Scientist: The target is a cation transporter from Desulfuromonadales, possibly just one domain: MTETRKRQAITELFRVADYARIAHHIRGRIRIKFPLAAKKGLADIALESLAGQLPGVQHYRINGKNGSLVIDYDPAVIPCQMWERIINSAPEGRPALAEELLSIWTHSLEGEQA

The starting design is a 75-residue minibinder: MVELENWPDEELEDYYEDFLRDLKEGGMRREIAERELEAFRKLLERLKKAGQTKRYRKFKRLYNKLKREYKKMIA

Modelled complex:
Amino acid sequence: MTETRKRQAITELFRVADYARIAHHIRGRIRIKFPLAAKKGLADIALESLAGQLPGVQHYRINGKNGSLVIDYDPAVIPCQMWERIINSAPEGRPALAEELLSIWTHSLEGEQA
Amino acid sequence: MVELENWPDEELEDYYEDFLRDLKEGGMRREIAERELEAFRKLLERLKKAGQTKRYRKFKRLYNKLKREYKKMIA
């Protein structure tokens, strides 16, 4: 996956985060809820594709009936607090957070392959 | 601080039905399932201690279903 495509995915992630709230979070499993407005606002984003591209994601479930996304992840790859930082991010903090995410993504794949 | 006992019943029900589906369909790591079952057990303890008997009985039934599916998953 190219850096350009990783940066595009991170941009989409912040758009998703604008609608998201954390409903439940334990180490390695997070439940995110979306309001009805998210269907229109995120219509161009395939949430399952985005979730499946992120490093350290092991399993995900979208429930369209109740507007939830549940993600199981490896805390050694994605620190638990990263999810709260993404979802609660202010626009002015997003460039730095994006570089941190890109670093995690790059080192996760390169470290495992090296 | 957000605690599970403070969530509306509908949100707790939705969450644990999603968890139940994940257990039935597989692909869930044992460690994650165990952490989630422990969190649910702690929720039940808090409901019982707080005297919320109706909520306790409702979520106890869900918990028992989750435990049965977990046992199938690790069998």

How does it sit?

Colleague: Two helices lie against the target's arginine-rich strands. On the first, Asp18, Asp22 and Glu25 face target Arg31, Arg29 and Arg61. On the second, Glu36 hydrogen-bonds to target His24. All structures and binding effects here are computed, not measured.

Scientist: Is the interaction likely to be reinforced by the binder mutation Gly27→Lys?

Colleague: Yes, likely reinforced. The loop glycine hardly reaches target His59, whereas lysine rests against it, perhaps outweighing repulsion from target Arg61. This variant becomes the incumbent, the design to build on and beat.

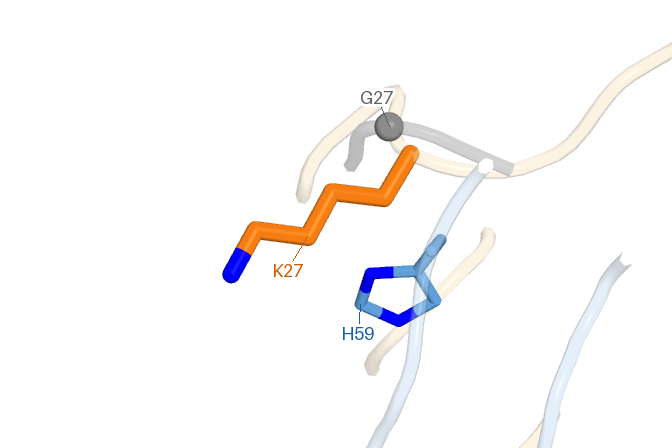
Gly27→Lys beside target His59, with the old residue gray, the new orange and the target's blue. Here and below, any dashes link polar atoms that lie close in one sampled model; the text follows the consensus of the predictions, so the two can differ.

Scientist: Estimate whether Tyr15→Phe/Arg21→Gly/Asp22→Ser improves, impairs or maintains binding.

Colleague: Likely maintains, so the incumbent stays. Phe15 still meets target His24 and Arg31. Ser22 trades salt bridges to target Arg29 and Arg61 for a hydrogen bond to the former, while Gly21 removes a positive charge near the latter. The pose shifts, and these effects may cancel.

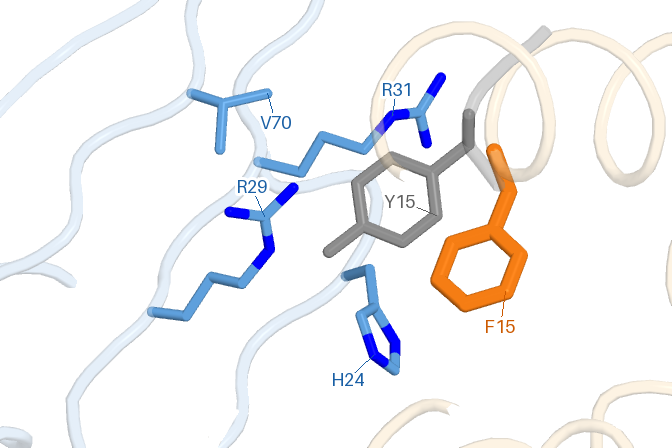
Tyr15→Phe with target His24, Arg29, Arg31 and Val70.

Scientist: If the incumbent acquires Glu25→Lys, which way would binding move?

Colleague: Downward, most likely. Glutamate forms a salt bridge with target Arg61, while lysine finds no lasting partner, suggesting that negative charge matters here.

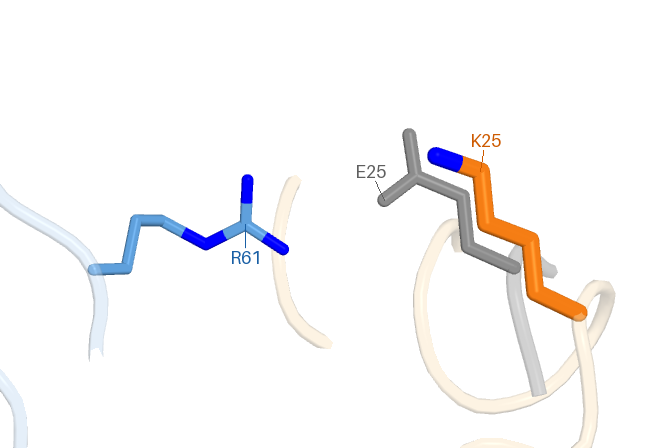
Glu25→Lys beside target Arg61.

Scientist: Is Tyr15→Asp likely to reinforce the interaction?

Colleague: No, it is likely undermined. This first-helix tyrosine lies against target His24, Arg31 and Val70 and hydrogen-bonds to target Arg29. Aspartate reaches only Arg31 of these, and its salt bridge there apparently cannot compensate.

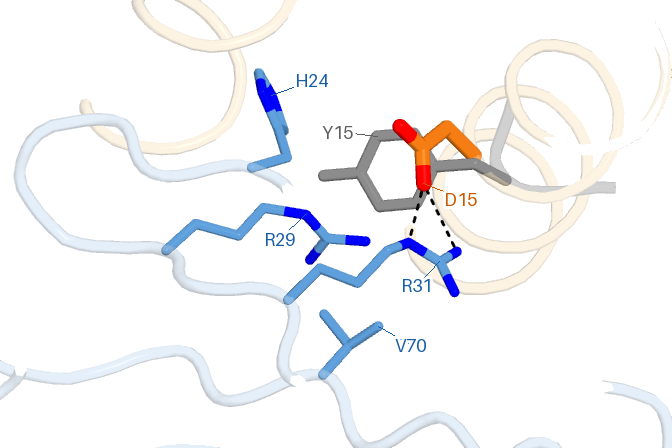
Tyr15→Asp with target His24, Arg29, Arg31 and Val70.

Scientist: What is your estimate for Phe19→Tyr/Lys27→Leu/Arg29→Asn?

Colleague: It likely impairs binding severely. In the incumbent's loop, Lys27 meets target His59 and Arg29 meets target Gln58, while helical Phe19 grazes target Arg29. The variant has no reliable predicted placement, so no single mutation can be blamed.

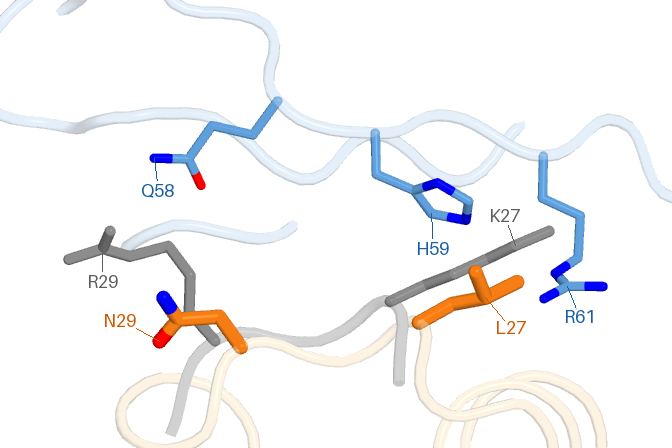
Lys27→Leu/Arg29→Asn near target Gln58, His59 and Arg61.

Scientist: Where would binding go with Tyr16→Asp/Asp18→Gln/Ile32→Phe?

Colleague: Sharply downward, most likely. Beforehand, Asp18 touches target Arg61 and hydrogen-bonds to target Asn63, Ile32 nestles against target Gly28, Arg29 and Asp72, and Tyr16 is peripheral. Altered charge or added bulk could be responsible, but the new arrangement is too uncertain to tell.

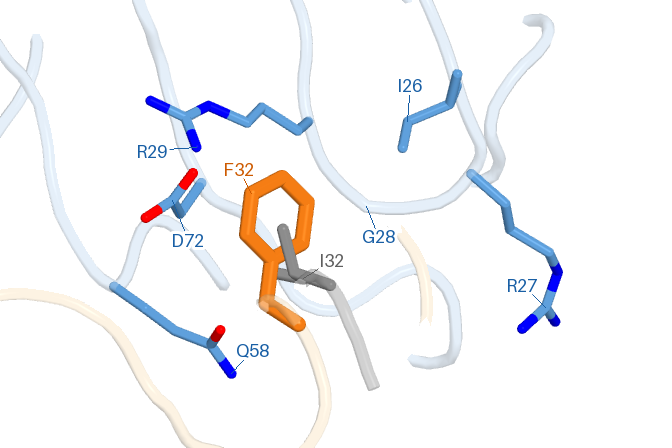
Ile32→Phe with target Gly28, Arg29, Asp72 and their neighbors.

Scientist: Would Arg35→Glu reinforce the interaction?

Colleague: No, likely undermine it. Both second-helix residues hydrogen-bond to the backbone of target Arg27. Glutamate relieves the repulsion there but leans on target Ile26 instead, and binder Glu11 loses packing against target Arg31. Those losses may outweigh the better charge match.

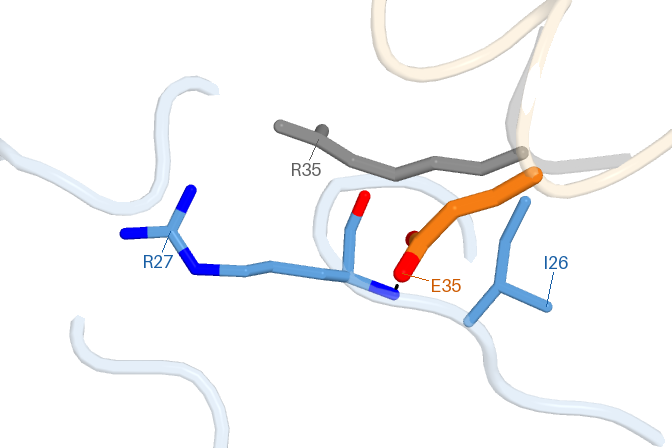
Arg35→Glu beside target Ile26 and Arg27.

Scientist: Estimate the effect of Arg21→Tyr.

Colleague: It likely impairs binding. On the first helix, tyrosine keeps arginine's contact with target Arg61 without the like charge, so local contacts don't explain the decline. Farther away, binder Trp7 and Glu11 lose packing against target Arg31.

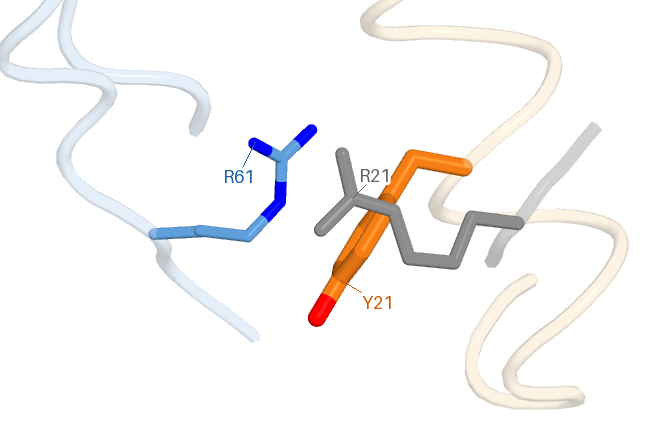
Arg21→Tyr beside target Arg61.

Scientist: Suppose the incumbent acquires Asp22→Gly. Which way does binding move?

Colleague: Far downward, most likely. Aspartate bridges target Arg29 and Arg61 and hydrogen-bonds to target His59. Glycine holds none of them, and binder Glu25 loses its salt bridge too, although binder Asp18 picks up both arginines. Glycine may also loosen the helix. The earlier serine kept a hydrogen bond and came with other mutations, which may be why it is tolerated.

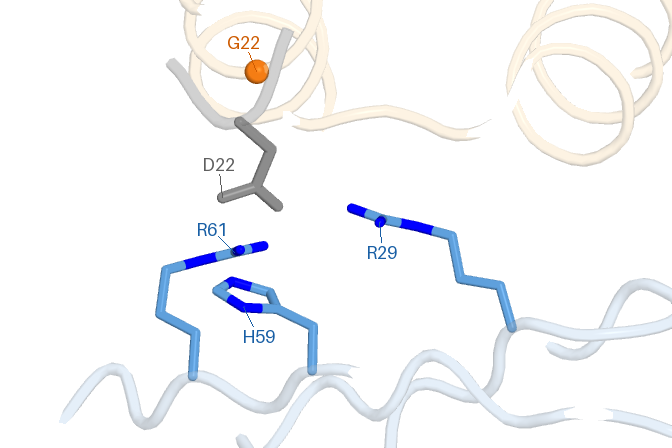
Asp22→Gly with target Arg29, His59 and Arg61.

Scientist: Is the interaction likely to be reinforced by Glu11→Arg?

Colleague: No, likely badly undermined. In the incumbent, this first-helix glutamate pairs with target Arg31 and Lys33. Arginine would presumably repel both, and no dependable bound arrangement emerges.

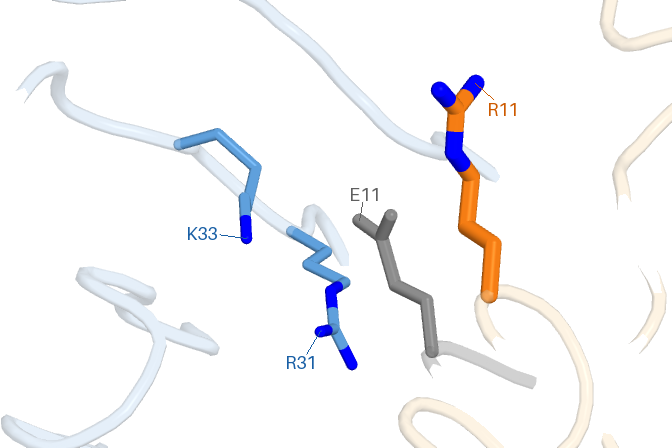
Glu11→Arg near target Arg31 and Lys33.

Scientist: Does Asp22→Glu improve, impair or maintain binding?

Colleague: Likely impairs. The salt bridges to target Arg29 and Arg61 survive, but the hydrogen bond to target His59 goes. With charge unchanged, the longer side chain seems to fit less well.

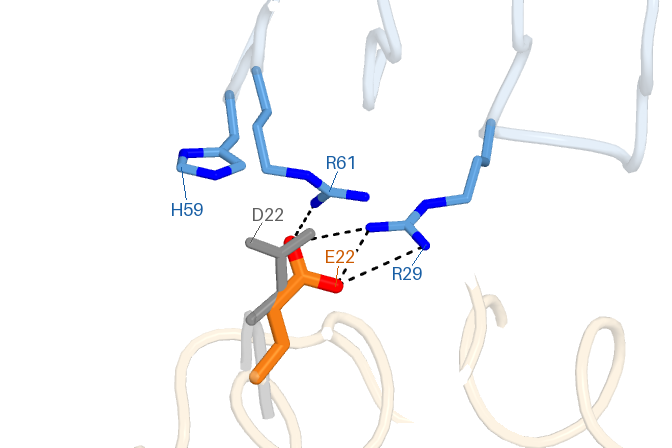
Asp22→Glu with target Arg29, His59 and Arg61.

Scientist: Which direction would Leu4→Tyr/Asp14→Gly/Arg21→Lys take binding?

Colleague: Downward, most likely. Loop position 4 still touches target His24, and position 21 still touches target Arg61. On the first helix, Gly14 gives up a salt bridge with target Lys65, but this variant cannot separate the three effects.

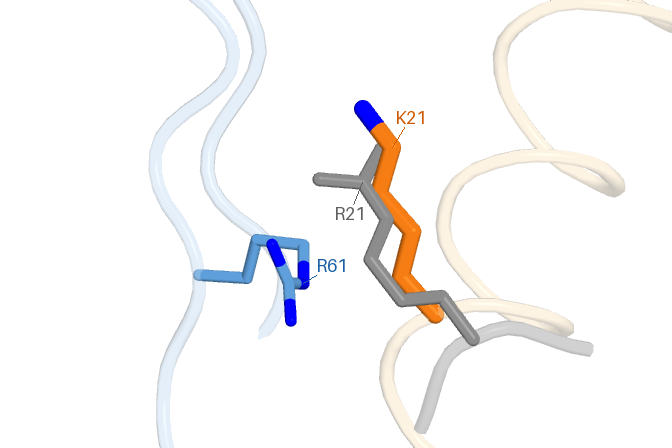
Arg21→Lys beside target Arg61.

Scientist: Is Tyr16→Phe likely to reinforce the interaction?

Colleague: No, it is likely undermined. This first-helix tyrosine only brushes target His24, and phenylalanine makes no persistent contact. Binder Glu11 loses packing against target Arg31, but why the hydroxyl matters is unclear.

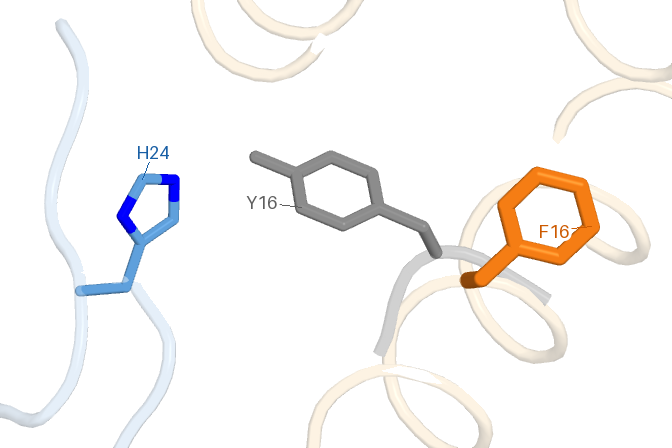
Tyr16→Phe near target His24.

Scientist: Estimate what Glu36→Arg does to binding.

Colleague: It likely impairs it greatly. Glutamate hydrogen-bonds to target His24 and rests against target Ile26. A longer, positive side chain probably suits this basic surface poorly, though the variant cannot be placed with confidence.

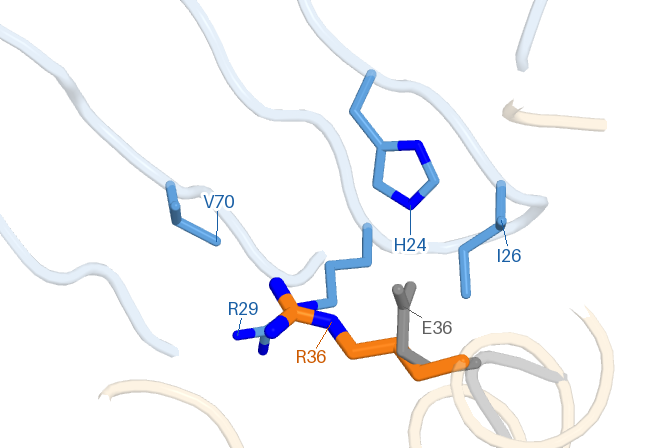
Glu36→Arg laid onto the earlier design's pose, with target His24, Ile26, Arg29 and Val70.

Scientist: If the incumbent takes on Asn6→Asp/Tyr16→Phe/Lys27→Gly, where does binding go?

Colleague: Downward, most likely. Loop position 6 has no stable partner either way, Phe16 has none, and Gly27 largely lets go of target His59. That agrees with the single mutations favoring tyrosine at 16 and lysine at 27.

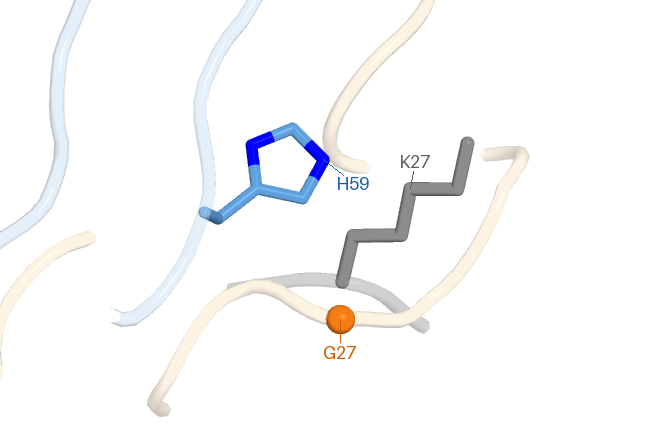
Lys27→Gly beside target His59.

Scientist: Would Ala39→Ser reinforce the interaction?

Colleague: Yes, it is likely reinforced. On the second helix, alanine skims target Ile26, and serine skims both that and target His24. The benefit may be indirect: binder Glu36 gains a salt bridge with target Arg29, and binder Trp7 settles against target Ala23. This becomes the incumbent, with Lys27 retained.

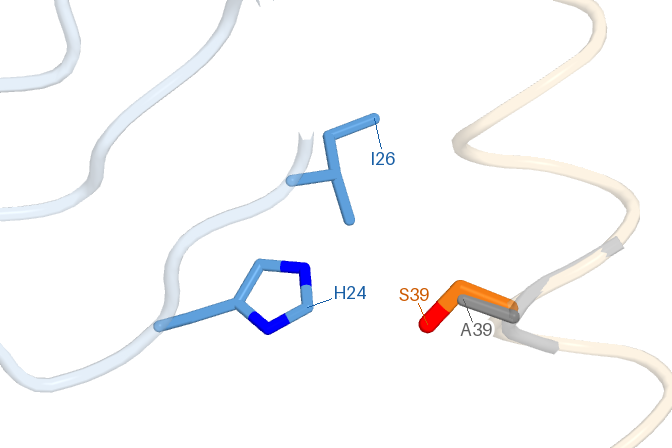
Ala39→Ser near target His24 and Ile26.

Scientist: Estimate whether Asp14→Gly improves, impairs or maintains binding.

Colleague: Likely maintains. In this incumbent, aspartate scarcely reaches target Asn66, so glycine's lack of contact seems to cost little. The incumbent stays.

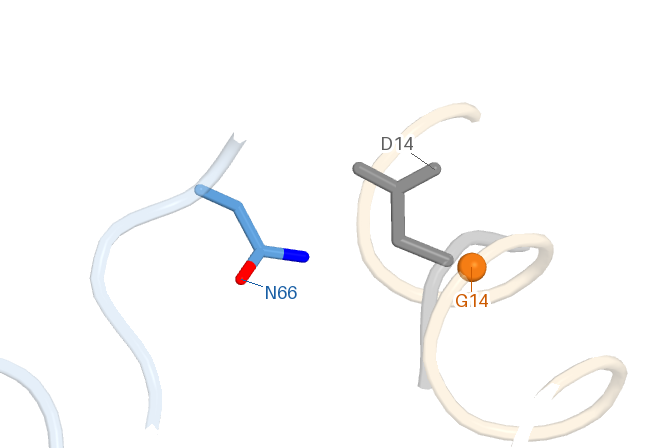
Asp14→Gly near target Asn66.

Scientist: Which way would binding move with Tyr15→Ala?

Colleague: Downward, most likely. Alanine keeps contact with target Arg31 but loses target His24, Val70 and the hydrogen bond to target Arg29. Binder Asp18 replaces Glu11 as the salt-bridge partner of target Arg31, apparently without making up the loss.

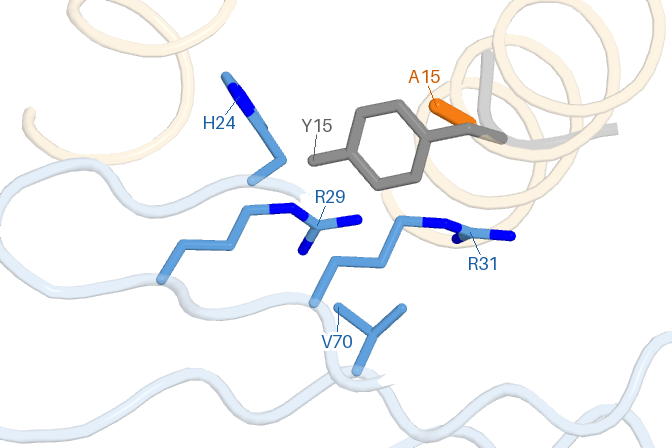
Tyr15→Ala with target His24, Arg29, Arg31 and Val70.

Scientist: Is the interaction likely to be reinforced by Tyr15→Ala/Ile32→Val/Gln52→Lys?

Colleague: Yes, likely reinforced, and all three carry forward. Ala15 again touches only target Arg31, which pairs with binder Asp18, while binder Glu11 loses its salt bridges. The smaller Val32 keeps target Gly28 and Arg29 but leaves target Asp72. Loop position 52 has no lasting contact before or after. Since Ala15 alone is unfavorable, one or both companions presumably compensate, but the contacts don't show how.

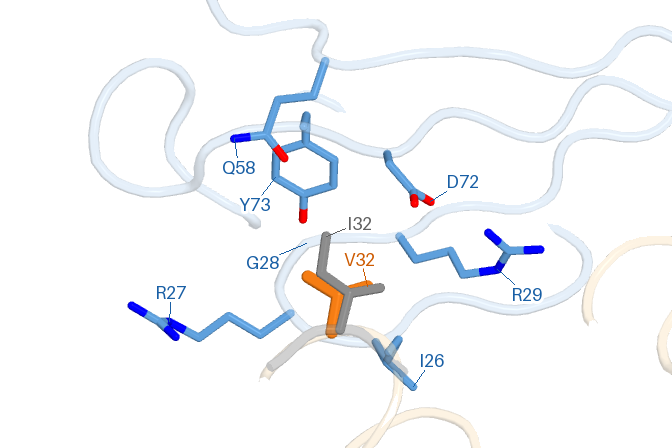
Ile32→Val with target Gly28, Arg29, Asp72 and their neighbors.

Scientist: Which design is best overall?

Colleague: The one carrying Tyr15→Ala/Gly27→Lys/Ile32→Val/Ala39→Ser/Gln52→Lys. Its interface is confidently modelled, and it is predicted to bind far better than the start. Its sequence is: MVELENWPDEELEDAYEDFLRDLKEGKMRREVAERELESFRKLLERLKKAGKTKRYRKFKRLYNKLKREYKKMIA

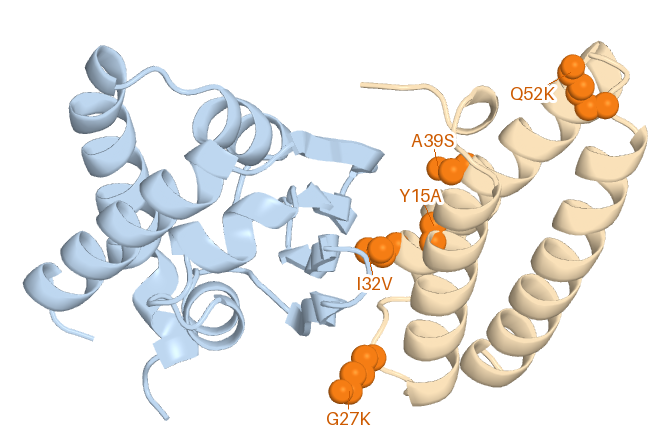
The final complex, with the target pale blue, the binder pale orange and side chains that differ from the start as orange spheres.

Scientist: So what does this target want from a binder?

Colleague: The predictions favor acidic side chains facing its arginines: Asp22 between target Arg29 and Arg61, Glu25 at target Arg61, and Glu36 at target His24 and Arg29. Binder Asp18 pairs with target Arg31, though no variant isolates its contribution. Around these, they favor Lys27 against target His59, serine at 39, tyrosine at 16, and the binder's Arg21 and Arg35 despite nearby positive charges. At 15, tyrosine beats alanine or aspartate as single changes, yet alanine does well alongside Val32 and Lys52.

They disfavor positive residues at binder positions 11, 25 and 36, and either glycine or the longer glutamate at 22. Adding acid indiscriminately is not favored either, as positions 15 and 35 show: charge seems to help only where reach and packing also fit.